# Substitutions in an antibody Fv against a bacterial HicB family protein

The target was a bacterial HicB family protein: MDNFIEYKGYIGSVEFSEEDALYYGKVQGIRSLISYEGSTAKELVADFHGAVDDYLSSCEEKGILR

The starting Fv (chains H: and L:, each numbered sequentially; target residues take no prefix) was: VH: QITLKESGPTLVKPTQTLTLTCSFSGFSKLNAKNAIGWIRQPPGKALEWLALIEEDDSEYHTTSLKTRLTISKDTSKNQVVLTMTNMDPVDTATYYCARLKALGRRGKYKLDIWGQGTTVTVSS VL: ELVLTQPPSVSAAPGQKVTISCSGSSSKIGGYSLSWYQQLPGTAPKLLIYDNSKRPSGIPDRFSGSKSGTSATLGITGLQTGDEADYYCGTLDDDFNIWVFGGGTELTVL

Folding the sequences together gives this model.
């Protein structure tokens, strides 16, 4: 069952890993491999937000927006 | 346990297309945490990254070989297939598949499980 | 694109310590998650260290990793003749979504 979450216009997938016993996902629609994970839904969402913010900071540093 | 195994021809003639298959087992499926990549190593030389495929069929290829590489998957067979066109003797190498695993937030990845490799010779 | 530079060879006697460096061509290596691989003669590479300093299960603690600034270091203590191998550093270059390896370091145990 696939769910997704959104932050600052970015969509992220949500899946569960039996191997690691945690939730994880990947930011959709961008060239970079941006992943995140969490043991709970709250932790997952927080990590997703952090991943998007880190990506945006990286783009600003290189003069690439969005 | 988790295993990867490469298969394909051991001898290819120049200009021919090489097709290699990576068969994997021991993890539930390719997903956002697991991707399969290909690496090669010419005799006596360093490891060279080739390409990656993810669960959503996103492909990423090393820039220098981008026009020669195609990577695809067959989830029903737990296989990833690498195709490399216009082979040349300089492409003689041992070819490995490996699992790229995400470690949480962006930029944290590892290649944790490697196949044993398959040696491909490109010669007339 | 990121280039990782390693010394081509290092050597030390059994029982001693050796370190192998990995330097990045970009100042951004400080934010990257570095891995180290051991390749014994005639075998596939094996993961020794990931996320700069973490060891997979089954890797003894005499193998260690660290990263500072633009450089990463693999340390091997209690050197054994079975440690003779090539060692590679590697990381994902997330600007291009490609994995990058260093040129490799040949370790000789004298």
């Amino acid at each position: 069952m696939d769910n997704f979450i959104e932050y600052k216009g970015y969509i992220g997938s949500v899946e569960f890993s039996e191997e690691d016993a945690l939730y994880y996902g990947k930011v959709q629609g961008i060239r970079s491999l941006i992943s995140y994970e969490g043991s709970t839904a709250k932790e997952l969402v927080a990590d997703f937000h952090g991943a998007v913010d880190d990506y945006l900071s990286s783009c600003e540093e290189k003069g690439i927006l969005r | 346990q988790i295993t990867l195994k490469e298969s394909g021809p051991t001898l290819v003639k120049p200009t021919q297309t090489l097709t290699l298959t990576c068969s994997f087992s021991g993890f539930s499926k390719l997903n956002a945490k697991n991707a399969i990549g290909w690496i090669r190593q010419p005799p006596g030389k360093a490891l060279e990254w080739l390409a990656l495929i993810e669960e959503d069929d996103s492909e990423y290829h090393t820039t220098s070989l981008k026009t020669r590489l195609t990577i695809s998957k067959d989830t029903s067979k737990n296989q990833v297939v690498l195709t490399m066109t216009n082979m040349d003797p300089v492409d003689t190498a041992t070819y490995y598949c490996a699992r790229l695993k995400a470690l949480g937030r962006r930029g944290k990845y590892k290649l944790d499980i490697w196949g044993q490799g398959t040696t491909v010779t490109v010669s007339s | 694109e990121l280039v990782l530079t390693q010394p081509p060879s290092v050597s030390a006697a059994p029982g001693q310590k050796v370190t192998i460096s990995c330097s990045g061509s970009s100042s951004k290596i400080g934010g990257y998650s570095l891995s180290w691989y051991q390749q014994l003669p005639g075998t596939a590479p094996k993961l020794l260290i990931y996320d700069n300093s973490k060891r997979p299960s089954g890797i003894p603690d005499r193998f260690s990793g660290s990263k500072s600034g633009t450089s990463a270091t693999l340390g091997i203590t209690g050197l054994q003749t079975g440690d003779e191998a090539d060692y590679y550093c590697g990381t994902l270059d997330d600007d291009f979504n490609i994995w990058v390896f260093g040129g490799g370091t040949e370790l000789t145990v004298l």

All structures and binding effects here are a computational model's best guesses, and none was measured.

## H:K33R

H:K33, in CDR-H1, formed salt bridges with D20 and E37 and lay against D20, L22 and Y24. With arginine in its place, the variant ranked about level with the starting design, which remained the template, the best design so far.

Arginine kept both salt bridges and the Y24 contact, so the conserved charge probably sufficed here. The L22 contact disappeared, as did light-chain contacts from L:K28 to K62 and from L:D94 to S32.

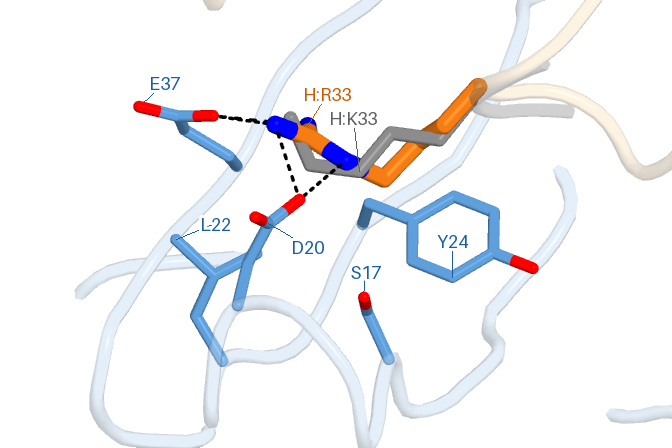
H:K33R near D20, Y24 and E37, with the old side chain in gray, the new one in orange and target residues in blue. Here and below, any dashes link polar atoms that lie close in one sampled model; the discussion ignores those that don't recur across predictions.

## L:S53N

L:S53, in CDR-L2, had no consistent contact with the target. Asparagine was predicted to be harmless but no help, and it was not kept. It did not engage the target either, which probably explains the indifference, although L:K28 lost its contact with K62.

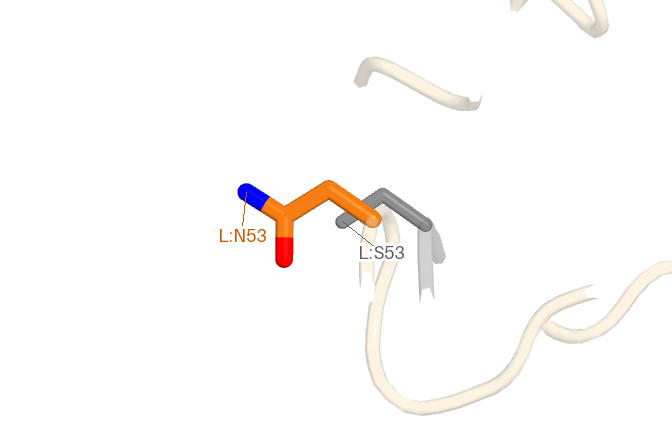
L:S53N, with no target residue near enough to show.

## H:A32E + H:E54F

H:A32 in CDR-H1 rested against Y24, while H:E54 in CDR-H2 formed a salt bridge with K26. Replacing both left predicted affinity about the same, and the template stood.

The new glutamate kept the Y24 contact and added a backbone hydrogen bond to it, but sat near the like-charged E15. The phenylalanine exchanged K26 for the hydrophobic L33. Elsewhere, H:S58 gained a hydrogen bond to K26 and H:Y109 lost one to the L33 backbone. Gains and losses may have cancelled, but the pair did not separate them.

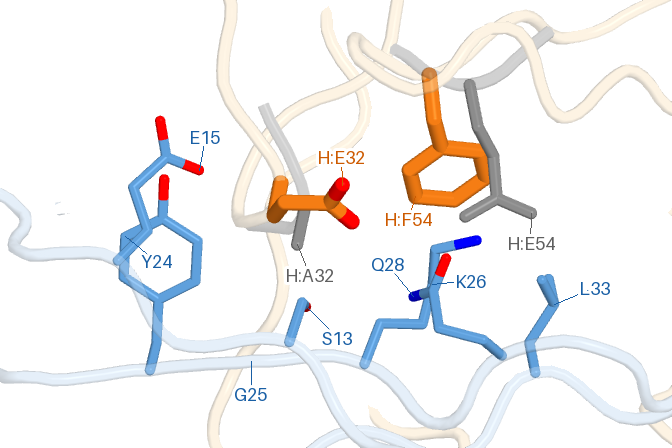
H:A32E + H:E54F near E15, Y24, K26 and L33.

## H:G104A + H:R105Y

In CDR-H3, the backbone of H:G104 hydrogen-bonded to S35 and Y36 on a target strand. H:R105 formed salt bridges with D47 and D54 and lay across G50 and A51 on a helix. By the model, this variant was less likely to bind, and it was dropped.

It could not be placed reliably on the target, so its contacts were unknown. Removing a positive charge from between two aspartates was a plausible cause, though the loss of glycine's flexibility may also have mattered.

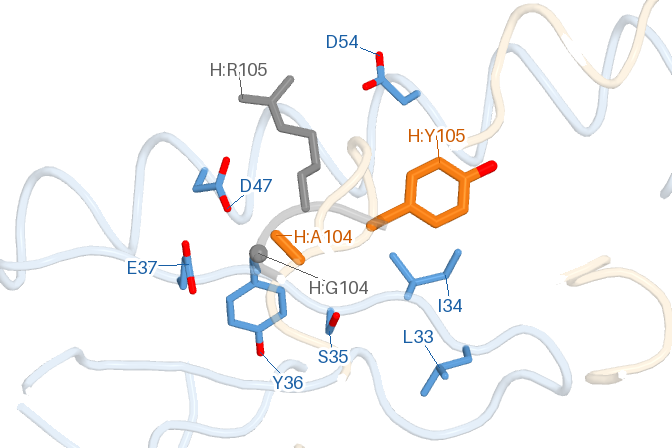
H:G104A + H:R105Y with S35, Y36, D47 and D54.

## H:E54T

This substitution put threonine in place of the CDR-H2 glutamate that paired with K26. Predicted affinity was far higher, and the variant became the template.

Threonine touched L33, and a nearby stretch of the heavy chain engaged R31: H:E59 through a backbone hydrogen bond, and H:Y60 through packing and a hydrogen bond to the R31 backbone. The contacts from L:K28 to K62 and from L:D94 to S32 were lost. A small, uncharged side chain may have let CDR-H2 settle against this target loop. Phenylalanine had also reached L33 without a net gain, but it was bulkier and came with H:A32E.

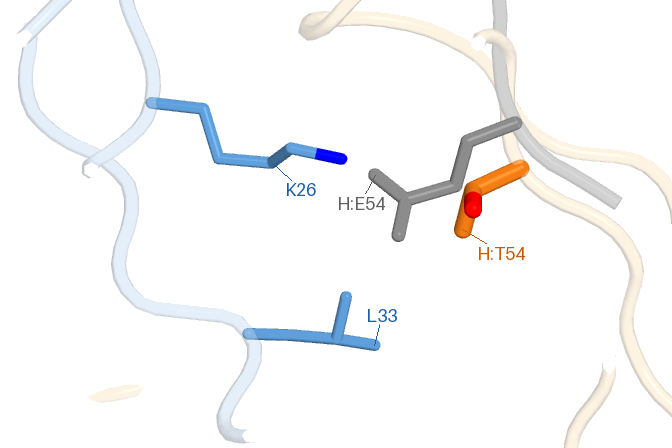
H:E54T beside K26 and L33.

## H:K110G

H:K110, in CDR-H3, made no lasting contact with the target. Glycine there was expected to hurt and was not carried forward.

It made no contact either, but the Fv shifted on the target. H:L103 reached L33 and S35, while H:E59 and H:Y60 lost their hydrogen bonds to R31. The lysine may have supported a loop shape that the more flexible glycine could not hold.

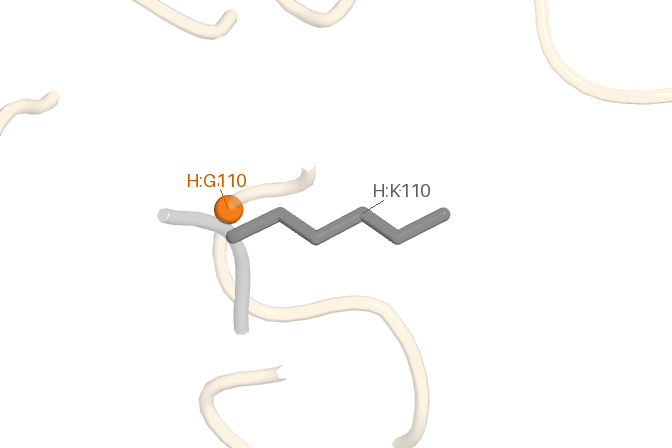
H:K110G, with no target residue within drawing range.

## L:D94L + L:F96L

Both positions lay in CDR-L3, where L:D94 only grazed K62 and L:F96 had no stable target contact. The double-leucine variant ranked higher and became the template, with H:E54T retained.

Neither leucine engaged the target consistently. The contacts did not explain the gain, and neither substitution could be credited alone.

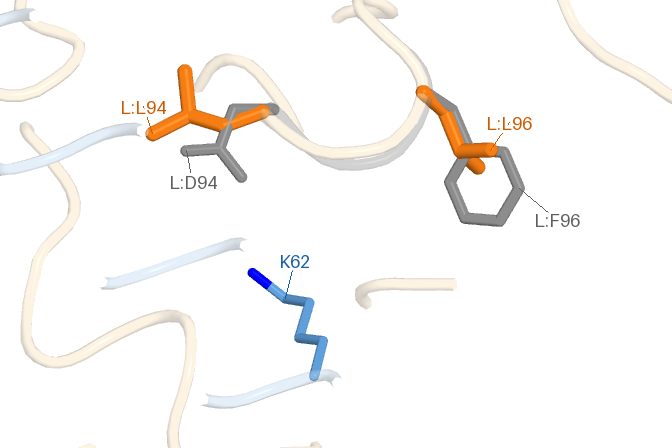
L:D94L + L:F96L with K62.

## H:K33R + H:A35Q

In CDR-H1, H:K33 still bridged D20 and E37 and touched Y24, whereas H:A35 had no regular partner on the target. Together, the substitutions were predicted to be very harmful, and both were discarded.

Arginine kept the salt bridges, and glutamine only brushed L33. H:A32 lost its contact with G25, and H:R105 lost its backbone hydrogen bonds to S35 and D47, although other contacts formed with L33, I34 and S35. The larger glutamine may have crowded neighboring loops, but it was never tested alone.

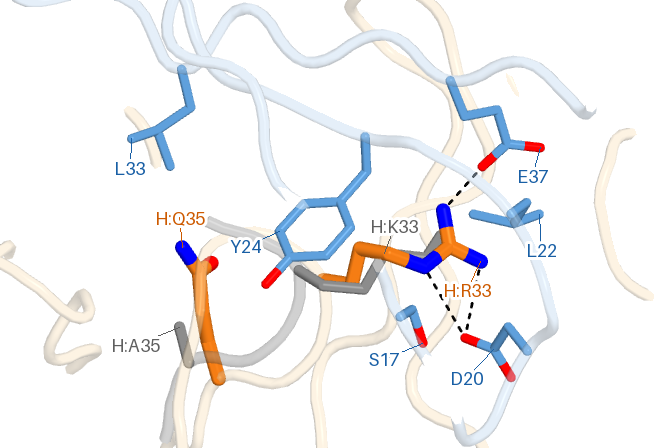
H:K33R + H:A35Q near D20, Y24, L33 and E37.

## H:A32V + H:E55H

H:A32 fitted against Y24 and G25, and H:E55 in CDR-H2 formed a salt bridge with K26. This variant ranked far lower, leaving the template unchanged.

The model found no dependable binding arrangement. Extra bulk against the target strand and the loss of a negative charge beside K26 were both plausible causes.

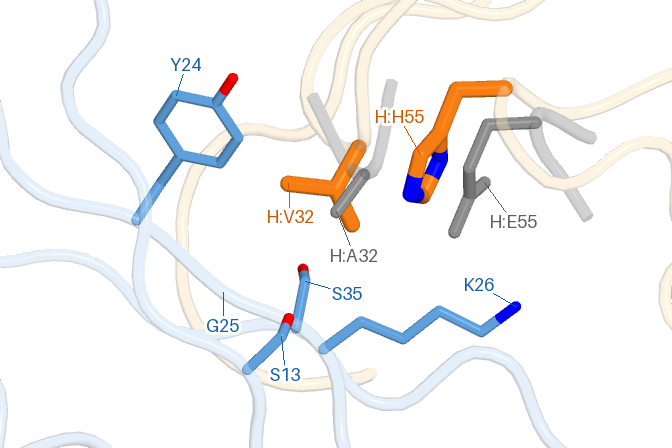
H:A32V + H:E55H with Y24, G25 and K26.

## H:K33R on the updated template

The lysine that contacted D20, Y24 and E37 was again changed alone, now in the template carrying H:E54T + L:D94L + L:F96L. Predicted affinity was lower, so lysine stayed.

Arginine preserved both local salt bridges, but H:R105 lost its salt bridge with D54 and its backbone hydrogen bonds to S35 and D47. The broader charged group may have disturbed how CDR-H3 sat in this template. Since the same substitution had been neutral in the starting design, its effect apparently depended on its surroundings.

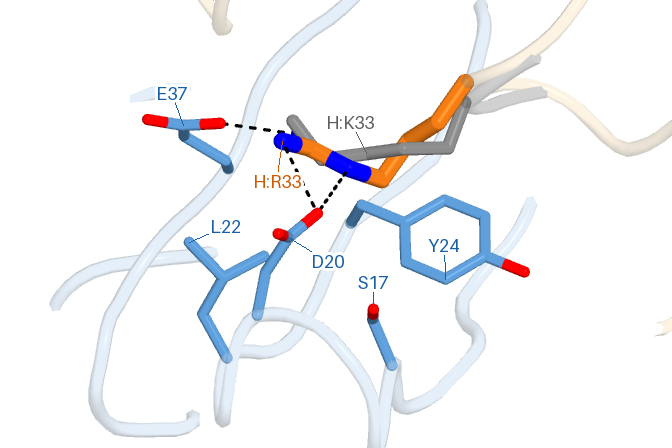
H:K33R among S17, D20, L22, Y24 and E37.

## H:N31Y

H:N31, in CDR-H1, lay against Y24 and hydrogen-bonded to it. With tyrosine there, the Fv was far less likely to bind, by the model, and the substitution was rejected.

Tyrosine still touched Y24 but made no hydrogen bond. H:A32 lost G25, and H:R105 lost its bonds to S35 and D54, while H:R106 gained contact with I34. The site probably suited a short polar side chain better than a large ring.

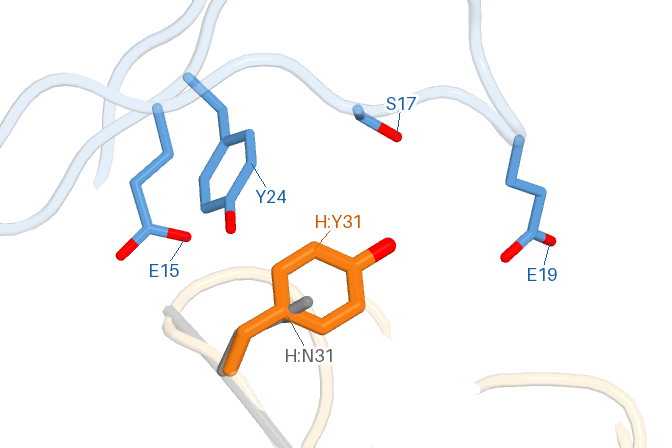
H:N31Y near E15, S17, E19 and Y24.

## H:K33R + L:I98V

Arginine again replaced the lysine bridging D20 and E37, this time with a shortening of L:I98, a CDR-L3 residue without persistent target contacts. The pair was expected to hurt and was not adopted.

Arginine kept both bridges, and valine found no partner. H:R105 lost its backbone bond to S35, while H:G104 gained one. The result resembled that of H:K33R alone on this template, suggesting that valine offered no rescue.

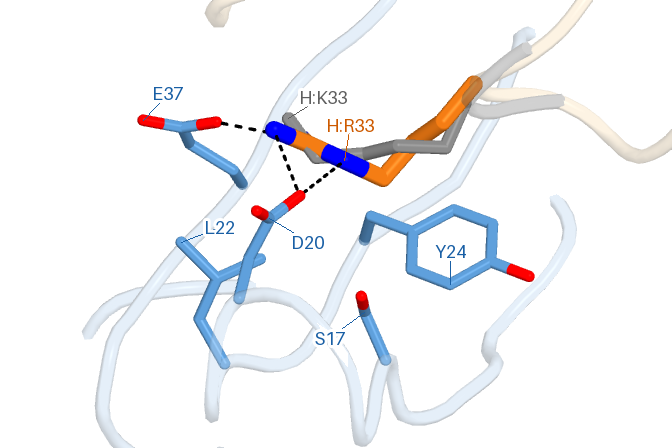
H:K33R in the paired variant, near D20, Y24 and E37.

## H:G104R

In this template, the backbone of H:G104 in CDR-H3 hydrogen-bonded to E37. Arginine left the ranking essentially unchanged, and glycine was retained.

The new side chain lay against E37 and formed a salt bridge with D47, and H:R106 reached S32. However, the hydrogen bonds from H:E59 and H:Y60 to R31 were lost, along with the contact between H:A32 and G25. A favorable charge pair may have been offset by a poorer fit elsewhere.

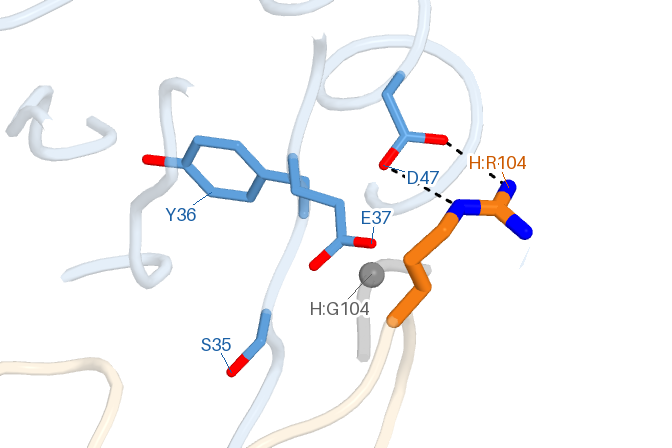
H:G104R beside S35, Y36, E37 and D47.

## H:A32V

The alanine against Y24 and G25 became valine, with H:E55 left intact. The substitution was predicted to be strongly harmful and was discarded.

Valine touched K26 as well as Y24 and G25. Other contacts appeared at L33, I34 and S35, but H:R105 lost its backbone pairing with S35. The branched side chain probably fitted poorly so close to the strand. Size alone seemed an incomplete explanation, because glutamate, which does not branch near the backbone, had been tolerated alongside H:E54F in the starting design.

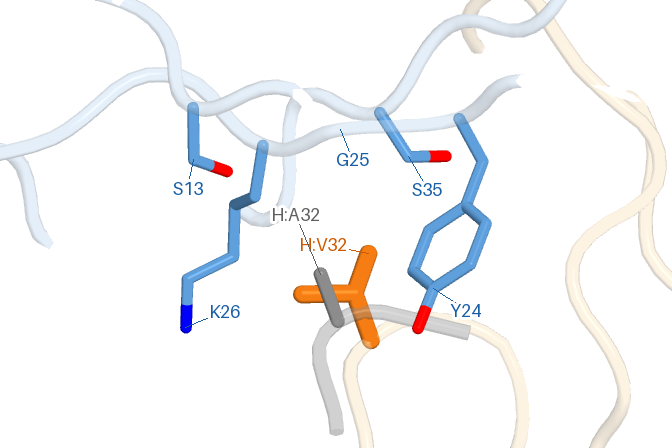
H:A32V against Y24, G25 and K26.

## H:F27V + H:L103W

H:F27 in CDR-H1 had no sustained target contact, and H:L103 in CDR-H3 only skimmed E37. The variant ranked higher and became the template.

Valine made no stable contact, and tryptophan stayed at the margin of E37. The visible change was further along CDR-H3: H:R105 gave up its bonds to S35 and D47 for a salt bridge with E43, while H:R106 gained a salt bridge and a backbone hydrogen bond with D47. This rearrangement may have matched the arginines better to the acidic helix, although neither substitution was tested alone. It also showed that the bond from H:R105 to S35, lost in several lower-ranked variants, was dispensable here.

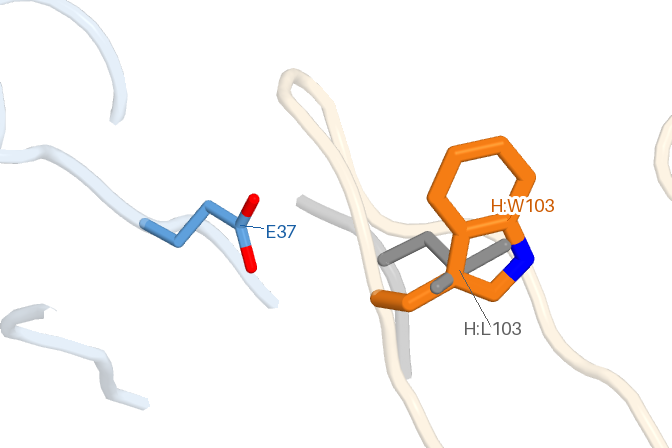
H:L103W beside E37.

## The final design

The best design carried H:F27V + H:E54T + H:L103W + L:D94L + L:F96L. It ranked far higher than the starting Fv, and its interface was predicted with confidence.

Its sequence was: VH: QITLKESGPTLVKPTQTLTLTCSFSGVSKLNAKNAIGWIRQPPGKALEWLALITEDDSEYHTTSLKTRLTISKDTSKNQVVLTMTNMDPVDTATYYCARLKAWGRRGKYKLDIWGQGTTVTVSS VL: ELVLTQPPSVSAAPGQKVTISCSGSSSKIGGYSLSWYQQLPGTAPKLLIYDNSKRPSGIPDRFSGSKSGTSATLGITGLQTGDEADYYCGTLDLDLNIWVFGGGTELTVL

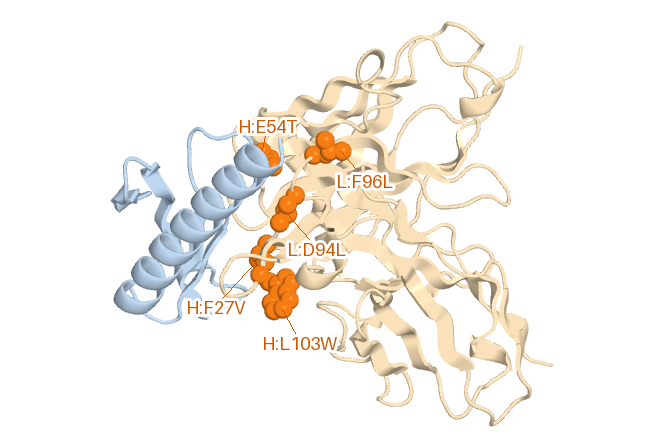
The final complex, with the target in pale blue, the Fv in pale orange and side chains changed from the start as orange spheres.

## What the predictions favored

The predictions favored charges that complemented the target. H:K33, H:R99 and H:K101 met the acidic group of E19, D20 and E37, while H:R105 and H:R106 covered E43, D47 and D54. Acidic H:E55 and H:D56 paired with K26, and L:D95 with K62. Around L33, H:Y60, H:Y109 and L:N97 combined packing with hydrogen bonds to the target backbone, and H:G107 paired backbones with S35. Many of these positions were never varied, so their importance rested on modelled contacts alone.

Small side chains were preferred near Y24, G25 and L33: hydrogen-bonding asparagine at H:31, alanine at H:32 and uncharged threonine at H:54. The other predicted gains came from paired substitutions with little direct target contact.

The predictions argued against tyrosine at H:31, valine at H:32, glycine at H:110 and, in the improved template, arginine at H:33. Glutamine at H:35 and loss of charge at H:55 or H:105 also looked risky, though each was seen only alongside another substitution.